The target is a TerB family tellurite resistance protein from Flavobacterium, possibly a single domain of it: MKPSDKTMIHFYQQLGKLFYSIASADKEVQKEEVAQLNKLVKKQWVPQEDSINEFGDDAAYQIEIVFDWLLANEWHFRNVIPNLKNYKKEHPSIFTPQMNDLILKTAHAIEESFSGEQKLELDLINELTDLLHQEN

The starting design is a 64-residue minibinder: MEELVKFLTELLMELIIDMANSGDADFGDYDKNDPESYKEFLEKMLKKAESFAREYLTSDKYRR

The predicted pose of the binder on its target:
């Protein structure tokens, strides 16, 4: 059974937090990282499935909305991997191989948009990869 | 438009409240144990969320 639109909205919000945490892990968020995320949301995330947010747009735009909201406020997050792990436990049907691949593709695109030192970004991506490769 | 702004504002506020309750983010100086400090924080966040929602919904980015 497919997740509800509200469940998918909340999932995409978690992804916005995740991708922002990766982009901001070592330094200030770069314009190139924002541009890459926006492209992937429009080209890859929106076509992924048809959930609709409560104002009639594709729910996947919540990734971009949350990312931009967090960036505008420059908040610092501690750790988003435990939150995503809990979400995966509650909604395992969302985390298909195709979904996991798109999550990792997006995370790597953010990491590759930056040319400086990236230790914390890479640590987060490694934690994310381990999480998504776990069964359940 | 005003209904759309309200819906997006509510989604952003739900996220803020969830992050505040979990201690997930550093929102600056407010005291979670002081109801007046927390109320002031939420009023500030509501204004920011509404402003952001309105700007997003009127932007070229919003409609494809």
């Amino acid at each position: 059974m497919k997740p509800s639109d509200k469940t998918m909205i909340h999932f995409y919000q978690q992804l916005g937090k995740l991708f922002y945490s990766i982009a901001s892990a070592d330094k200030e968020v770069q314009k190139e990282e924002v541009a890459q995320l926006n492209k992937l949301v429009k080209k890859q995330w929106v076509p992924q499935e048809d959930s609709i947010n409560e104002f009639g747009d594709d729910a996947a735009y919540q990734i971009e909305i949350v990312f931009d909201w967090l960036l505008a406020n420059e908040w610092h997050f501690r750790n988003v991997i435990p939150n995503l792990k809990n979400y995966k436990k509650e909604h395992p049907s969302i985390f298909t191989p195709q979904m996991n691949d798109l999550i990792l593709k997006t995370a790597h695109a953010i990491e590759e948009s930056f040319s400086g030192e990236q230790k914390l970004e890479l640590d987060l991506i490694n934690e994310l990869t381990d999480l998504l490769h776990q069964e359940n | 438009m005003e209904e759309l702004v309200k819906f997006l504002t509510e989604l952003l506020m739900e996220l803020i409240i969830d992050m505040a309750n979990s201690g997930d983010a550093d929102f600056g100086d407010y005291d979670k144990n002081d109801p007046e400090s927390y109320k002031e924080f939420l009023e500030k966040m509501l204004k920011k969320a509404e402003s952001f929602a309105r700007e997003y919904l009127t932007s070229d980015k919003y409609r494809r």

The binder's two helices cover a target helix bearing hydrophobic Ile65, Val66 and Trp69 beside acidic Glu64 and Asp68. Target loops flank this patch, with Phe55 and Asp57 on one side and Trp75 through Arg78 on the other, where the binder's central loop pairs backbone to backbone. All structures and binding effects described here are computed predictions, not measurements.

Each step makes one or two swaps in the reference, the best binder so far.

## Step 1: Met45 to Gln

Met45, in the binder's second helix, rests against target Trp75. The binder with Gln here is predicted to match the reference, so the starting design stays. Gln keeps the Trp75 contact, which suggests that this position does not need a fully hydrophobic side chain.

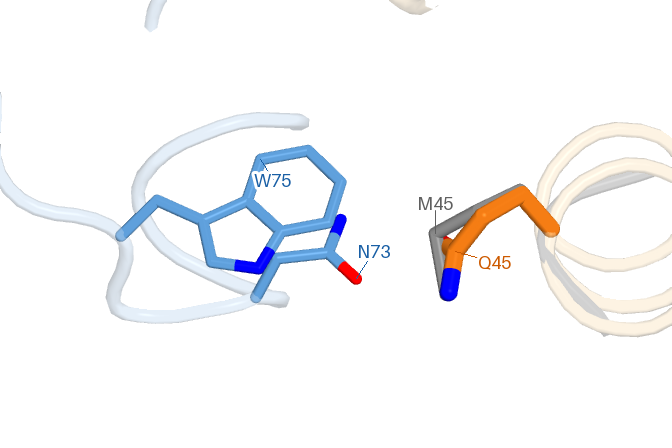
Met45 to Gln near target Asn73 and Trp75, with the old side chain gray, the new one orange and target residues blue. Dashes in these pictures mark polar contacts in a single prediction; the text goes by what most predictions agree on, which may be fewer bonds.

## Step 2: Phe7 to Tyr, Met45 to Gln

The Met45 swap beside target Trp75 returns, joined by one at Phe7, a first-helix residue that only grazes target Glu54. The pair strengthens predicted binding and becomes the reference. Tyr7 lies against target Asn53, Glu54 and Phe55. Since Gln45 alone was neutral, Tyr7 probably supplies the gain, its hydroxyl-bearing ring suiting a partly polar loop.

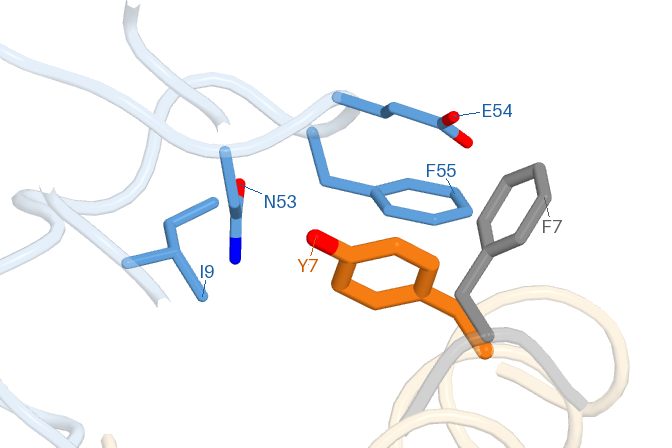
Phe7 to Tyr near target Ile9, Asn53, Glu54 and Phe55.

## Step 3: Tyr7 to Val, Leu15 to Phe

Binder Tyr7 covers target Asn53 through Phe55, while Leu15 meets target Val66. The variant's predicted affinity comes out behind the reference. Val7 no longer reaches Asn53, and Phe15 extends to target Gln13 and Lys17. Either reduced loop coverage or a bulky ring among polar neighbors could be responsible.

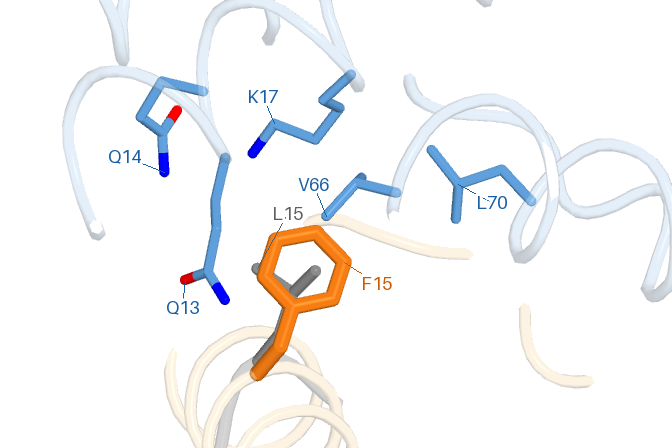
Leu15 to Phe near target Gln13, Lys17 and Val66.

## Step 4: Phe52 to Val, Tyr56 to Asn

In the second helix, Phe52 lies on target Asp68 and Trp69, and Tyr56 touches target Ile65 while hydrogen bonding to Glu64. The binder with both swaps is predicted to underperform the reference. Val52 retains only Trp69, and Asn56 only Ile65. The smaller side chains probably cover the target helix less well, though their effects cannot be separated.

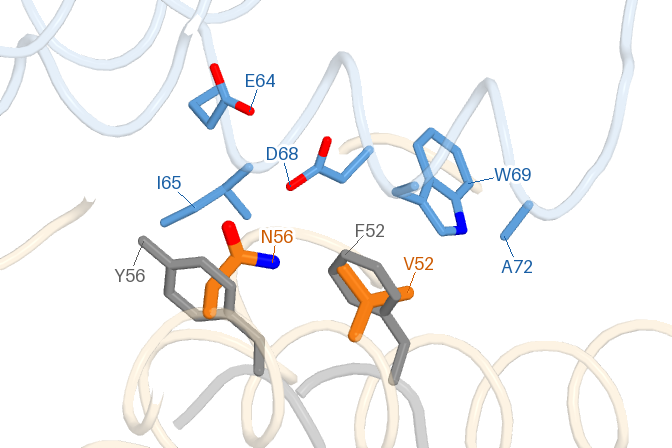
Phe52 to Val and Tyr56 to Asn near target Glu64, Ile65, Asp68 and Trp69.

## Step 5: Phe27 to Met, Tyr56 to Trp

Phe27, in the central loop, contacts target Trp75, and Tyr56 contacts target Glu64 and Ile65. These swaps leave predicted binding about unchanged and are not kept. Met27 stays on Trp75, while Trp56 reaches target Tyr61 and hydrogen bonds to Asp68 instead of Glu64. Losses elsewhere, including a salt bridge from binder Asp24 to target Lys17, may offset any gain.

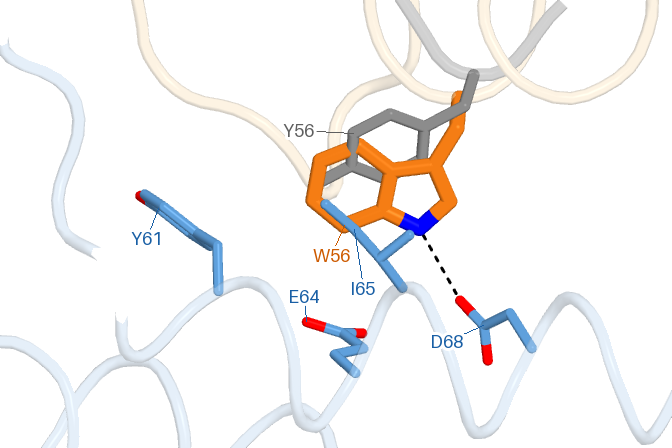
Tyr56 to Trp near target Tyr61, Glu64, Ile65 and Asp68.

## Step 6: Ile16 to Val, Phe27 to Leu

Binder Ile16 touches target Trp69 and Trp75, sharing the latter with Phe27. The variant's computed affinity comes out even with the reference, which stays. Both replacements keep the same partners, so somewhat smaller hydrophobic side chains appear to be tolerated here.

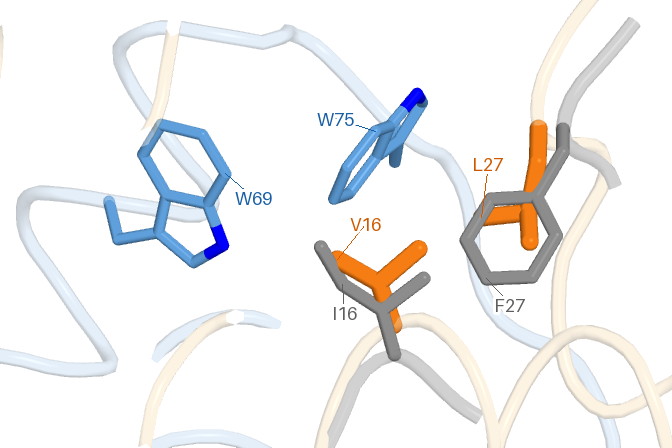
Ile16 to Val and Phe27 to Leu near target Trp69 and Trp75.

## Step 7: Leu15 to Phe, Tyr56 to Arg

Leu15 sits on target Val66, and Tyr56 engages target Glu64 and Ile65. The binder with these swaps underperforms the reference in the prediction. Phe15 adds contacts with target Gln13, Lys17, Trp69 and Leu70, and Arg56 forms salt bridges to Glu64 and Asp68. However, binder Lys61 loses its own bridge to Asp68, so some new interactions may merely displace existing ones.

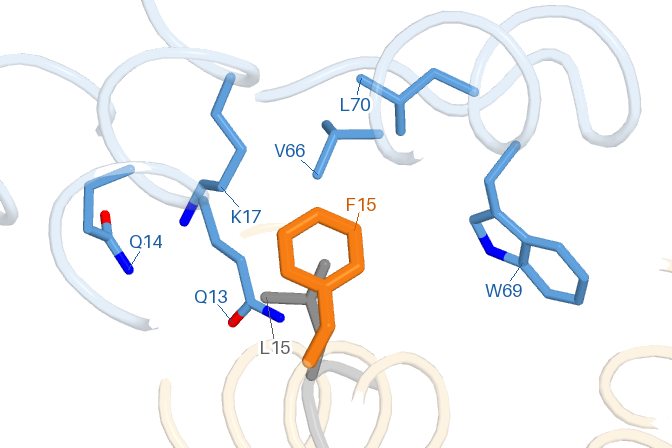
Leu15 to Phe near target Gln13, Lys17, Val66, Trp69 and Leu70.

## Step 8: Met19 to Phe, Ala25 to Leu

Met19 in the first helix and Ala25 in the central loop both touch target Phe77, and Met19 also meets target Lys17. The swaps weaken modelled binding. Phe19 gains target Trp69 and Leu25 gains Trp75 and His76, but the backbone hydrogen bond between binder Asp26 and His76 disappears. The added bulk may disturb the pairing of the loops.

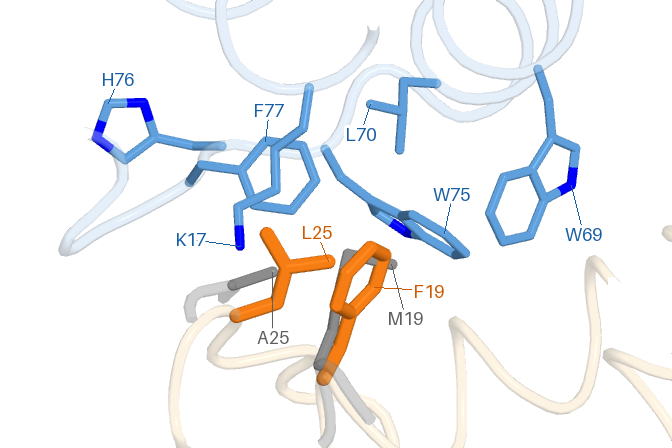
Met19 to Phe and Ala25 to Leu near target Lys17, Trp69, Trp75, His76 and Phe77.

## Step 9: Lys61 to Glu

Lys61, in the binder's tail, forms a salt bridge with target Asp68. The Glu variant's predicted affinity falls behind the reference. The bridge is gone, and Glu61 only brushes target Lys42. A negative charge probably fits poorly beside this acidic stretch.

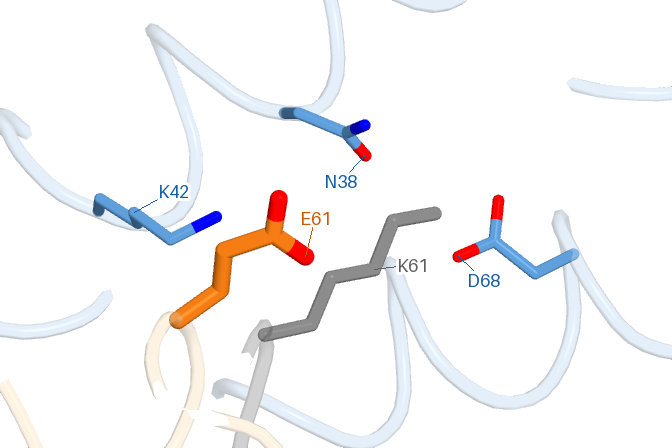
Lys61 to Glu with target Asn38, Lys42 and Asp68.

## Step 10: Tyr56 to Arg

Tyr56, which hydrogen bonds to target Glu64 and leans on Ile65, is now swapped alone. The binder with Arg is predicted to underperform the reference. Arg56 keeps Ile65 and bridges to Glu64 and Asp68, while binder Tyr62 loses its packing against target Asp57. Charge pairing apparently does not replace the aromatic ring, perhaps because water competes for surface charges.

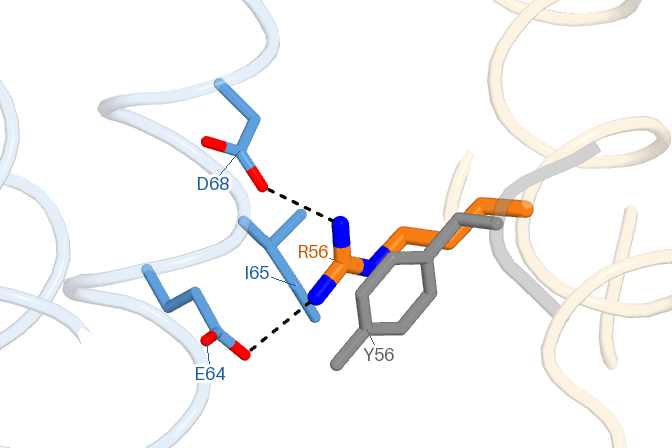
Tyr56 to Arg near target Glu64, Ile65 and Asp68.

## Step 11: Leu4 to Lys, Leu12 to Phe

Along the first helix, Leu4 touches target Phe55 and Leu12 touches target Trp69. The swaps strengthen predicted binding, and both enter the reference. Lys4 keeps Phe55 and adds a salt bridge to target Asp57, while Phe12 spans Ile65 and Trp69. Binder Tyr56 and Tyr62 settle against target Asp68, which loses its bridge to Lys61. The new charge pair and the fuller hydrophobic packing could each contribute.

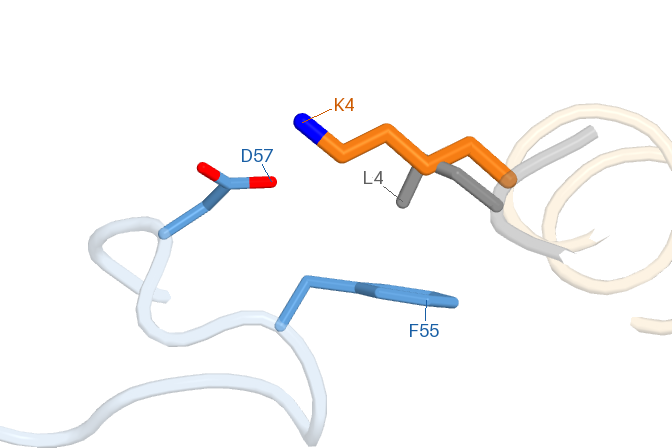
Leu4 to Lys near target Phe55 and Asp57.

## Step 12: Lys4 to Pro, Arg64 to Gly

Lys4 engages target Phe55 and Asp57, and the binder's last residue, Arg64, rests on target Tyr61. The variant's modelled affinity comes out behind the reference. Pro4 keeps Phe55 but cannot form the salt bridge, and Gly64 leaves Tyr61. Either loss could matter, and proline may also unsettle the helix.

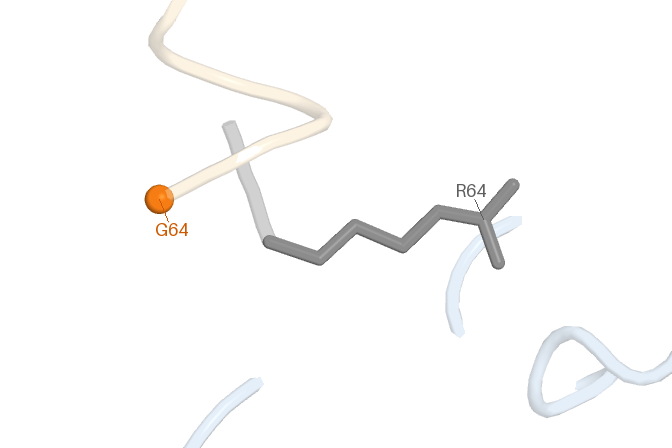
Arg64 to Gly, with the old binder laid onto the new pose and no target residue near enough to draw.

## Step 13: Phe12 to Ile, Leu15 to Val

Phe12 covers target Ile65 and Trp69, and Leu15 now touches both Val66 and Trp69. The swaps weaken predicted binding. Ile12 loses Ile65, while Val15 trades Trp69 for target Gln13 and Lys17. These smaller, beta-branched residues probably fill the hydrophobic center less well.

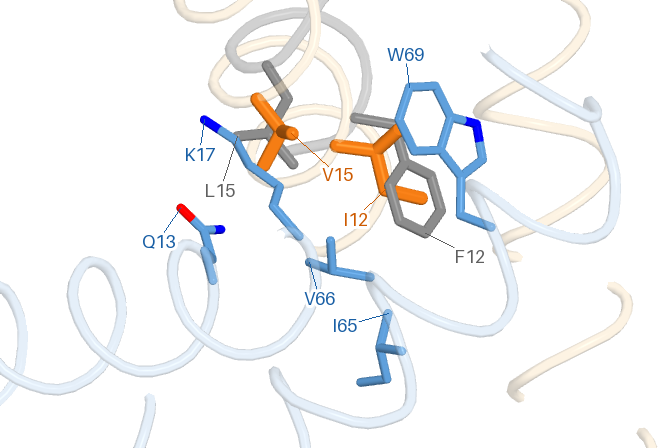
Phe12 to Ile and Leu15 to Val near target Gln13, Lys17, Ile65, Val66 and Trp69.

## Step 14: Phe27 to Met

Binder Phe27 lies against target Trp75. The binder with Met is predicted to outbind the reference and replaces it. The contacts are unchanged and do not explain the gain, although a flexible side chain might fit the indole ring more closely. In step 5, Trp56 or the different background may have masked this benefit.

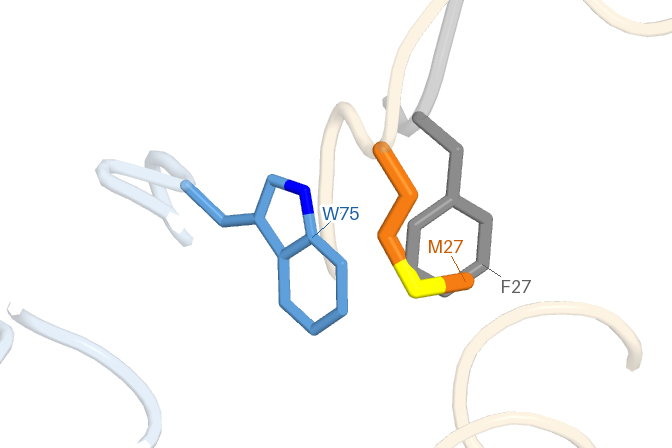
Phe27 to Met beside target Trp75.

## Step 15: Asp26 to Asn, Arg64 to Pro

Asp26 shares a backbone hydrogen bond with target His76, and binder Arg64 has no stable partner in this reference. The variant's predicted affinity comes out far behind. Asn26 keeps the bond and Pro64 touches target Tyr61, so the contacts do not account for so large a drop. Altered loop charge or tail geometry may be involved.

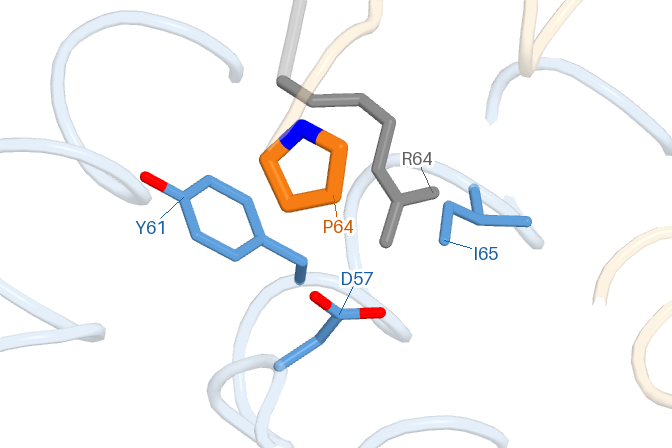
Arg64 to Pro near target Asp57, Tyr61 and Ile65.

## Step 16: Phe12 to Leu, Met27 to Phe

Phe12, on target Ile65 and Trp69, and Met27, on target Trp75, both revert to their starting residues. This greatly weakens predicted binding. Leu12 loses Ile65, while Phe27 still touches Trp75. Binder Phe52 also leaves target Ala72, and Tyr56 and Tyr62 leave Asp68, suggesting that the effect spreads to the second helix and tail.

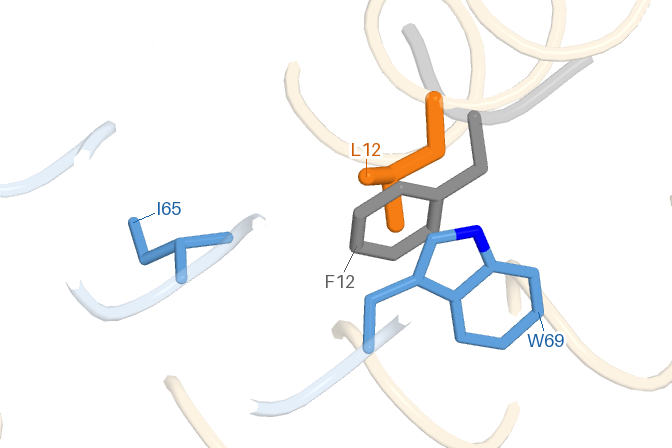
Phe12 to Leu in the double swap, near target Ile65 and Trp69.

## Step 17: Phe12 to Leu

Phe12, spanning target Ile65 and Trp69, reverts while Met27 stays. The binder with Leu12 is predicted to underperform the reference. The same contacts with target Ile65, Ala72 and Asp68 vanish, so the ring likely supports neighboring packing as well as its own. The drop is smaller than in step 16, consistent with a separate contribution from Met27.

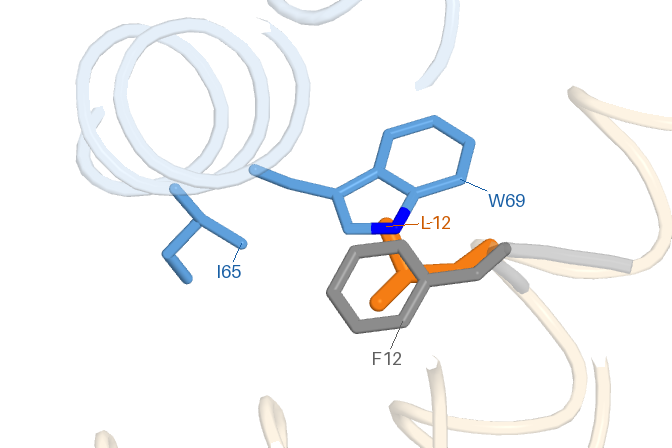
Phe12 to Leu alone, near target Ile65 and Trp69.

## The final design and what the target favors

The best design is the reference from step 14: MEEKVKYLTELFMELIIDMANSGDADMGDYDKNDPESYKEFLEKQLKKAESFAREYLTSDKYRR

It carries Leu4 to Lys, Phe7 to Tyr, Leu12 to Phe, Phe27 to Met and Met45 to Gln. Its predicted binding is far better than that of the starting design, and its interface is modelled with confidence.

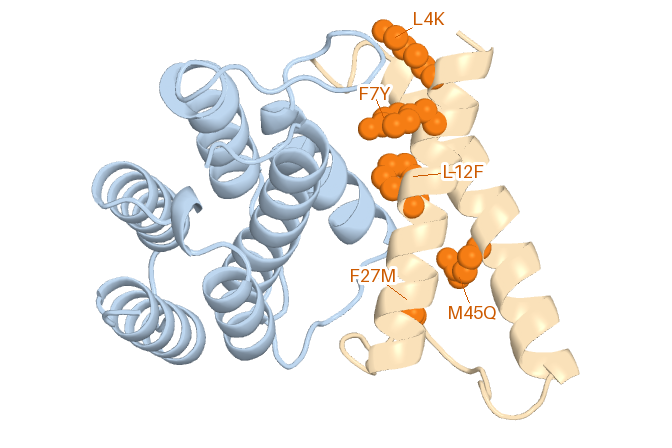
The final complex, with the target pale blue, the binder pale orange and side chains that differ from the start as orange spheres.

The predictions favor a hydrophobic face over target Ile65, Val66 and Trp69, with Phe at binder position 12, Leu at 15 and an aliphatic residue at 16. Aromatic rings at binder positions 52 and 56 extend that cover toward target Asp68. At the target's Phe55 loop, they favor Tyr at binder position 7 and possibly Lys at 4, whose effect is never isolated. Against target Trp75, Met is preferred to Phe at position 27, while 45 accepts Met or Gln. Binder Asp24 and Asp26 supply the backbone pairing with target Arg78 and His76.

Single swaps argue against Leu at binder position 12, Arg at 56 and Glu at 61. Paired swaps, where blame is less certain, argue against Phe or Val at 15, small residues at 7, 52 and 56, added bulk at 19 and 25, Pro4 with Gly64, and especially Asn26 with Pro64. Overall, the predictions favor well-fitted hydrophobic and aromatic side chains and intact loop pairing over simply adding contacts or salt bridges.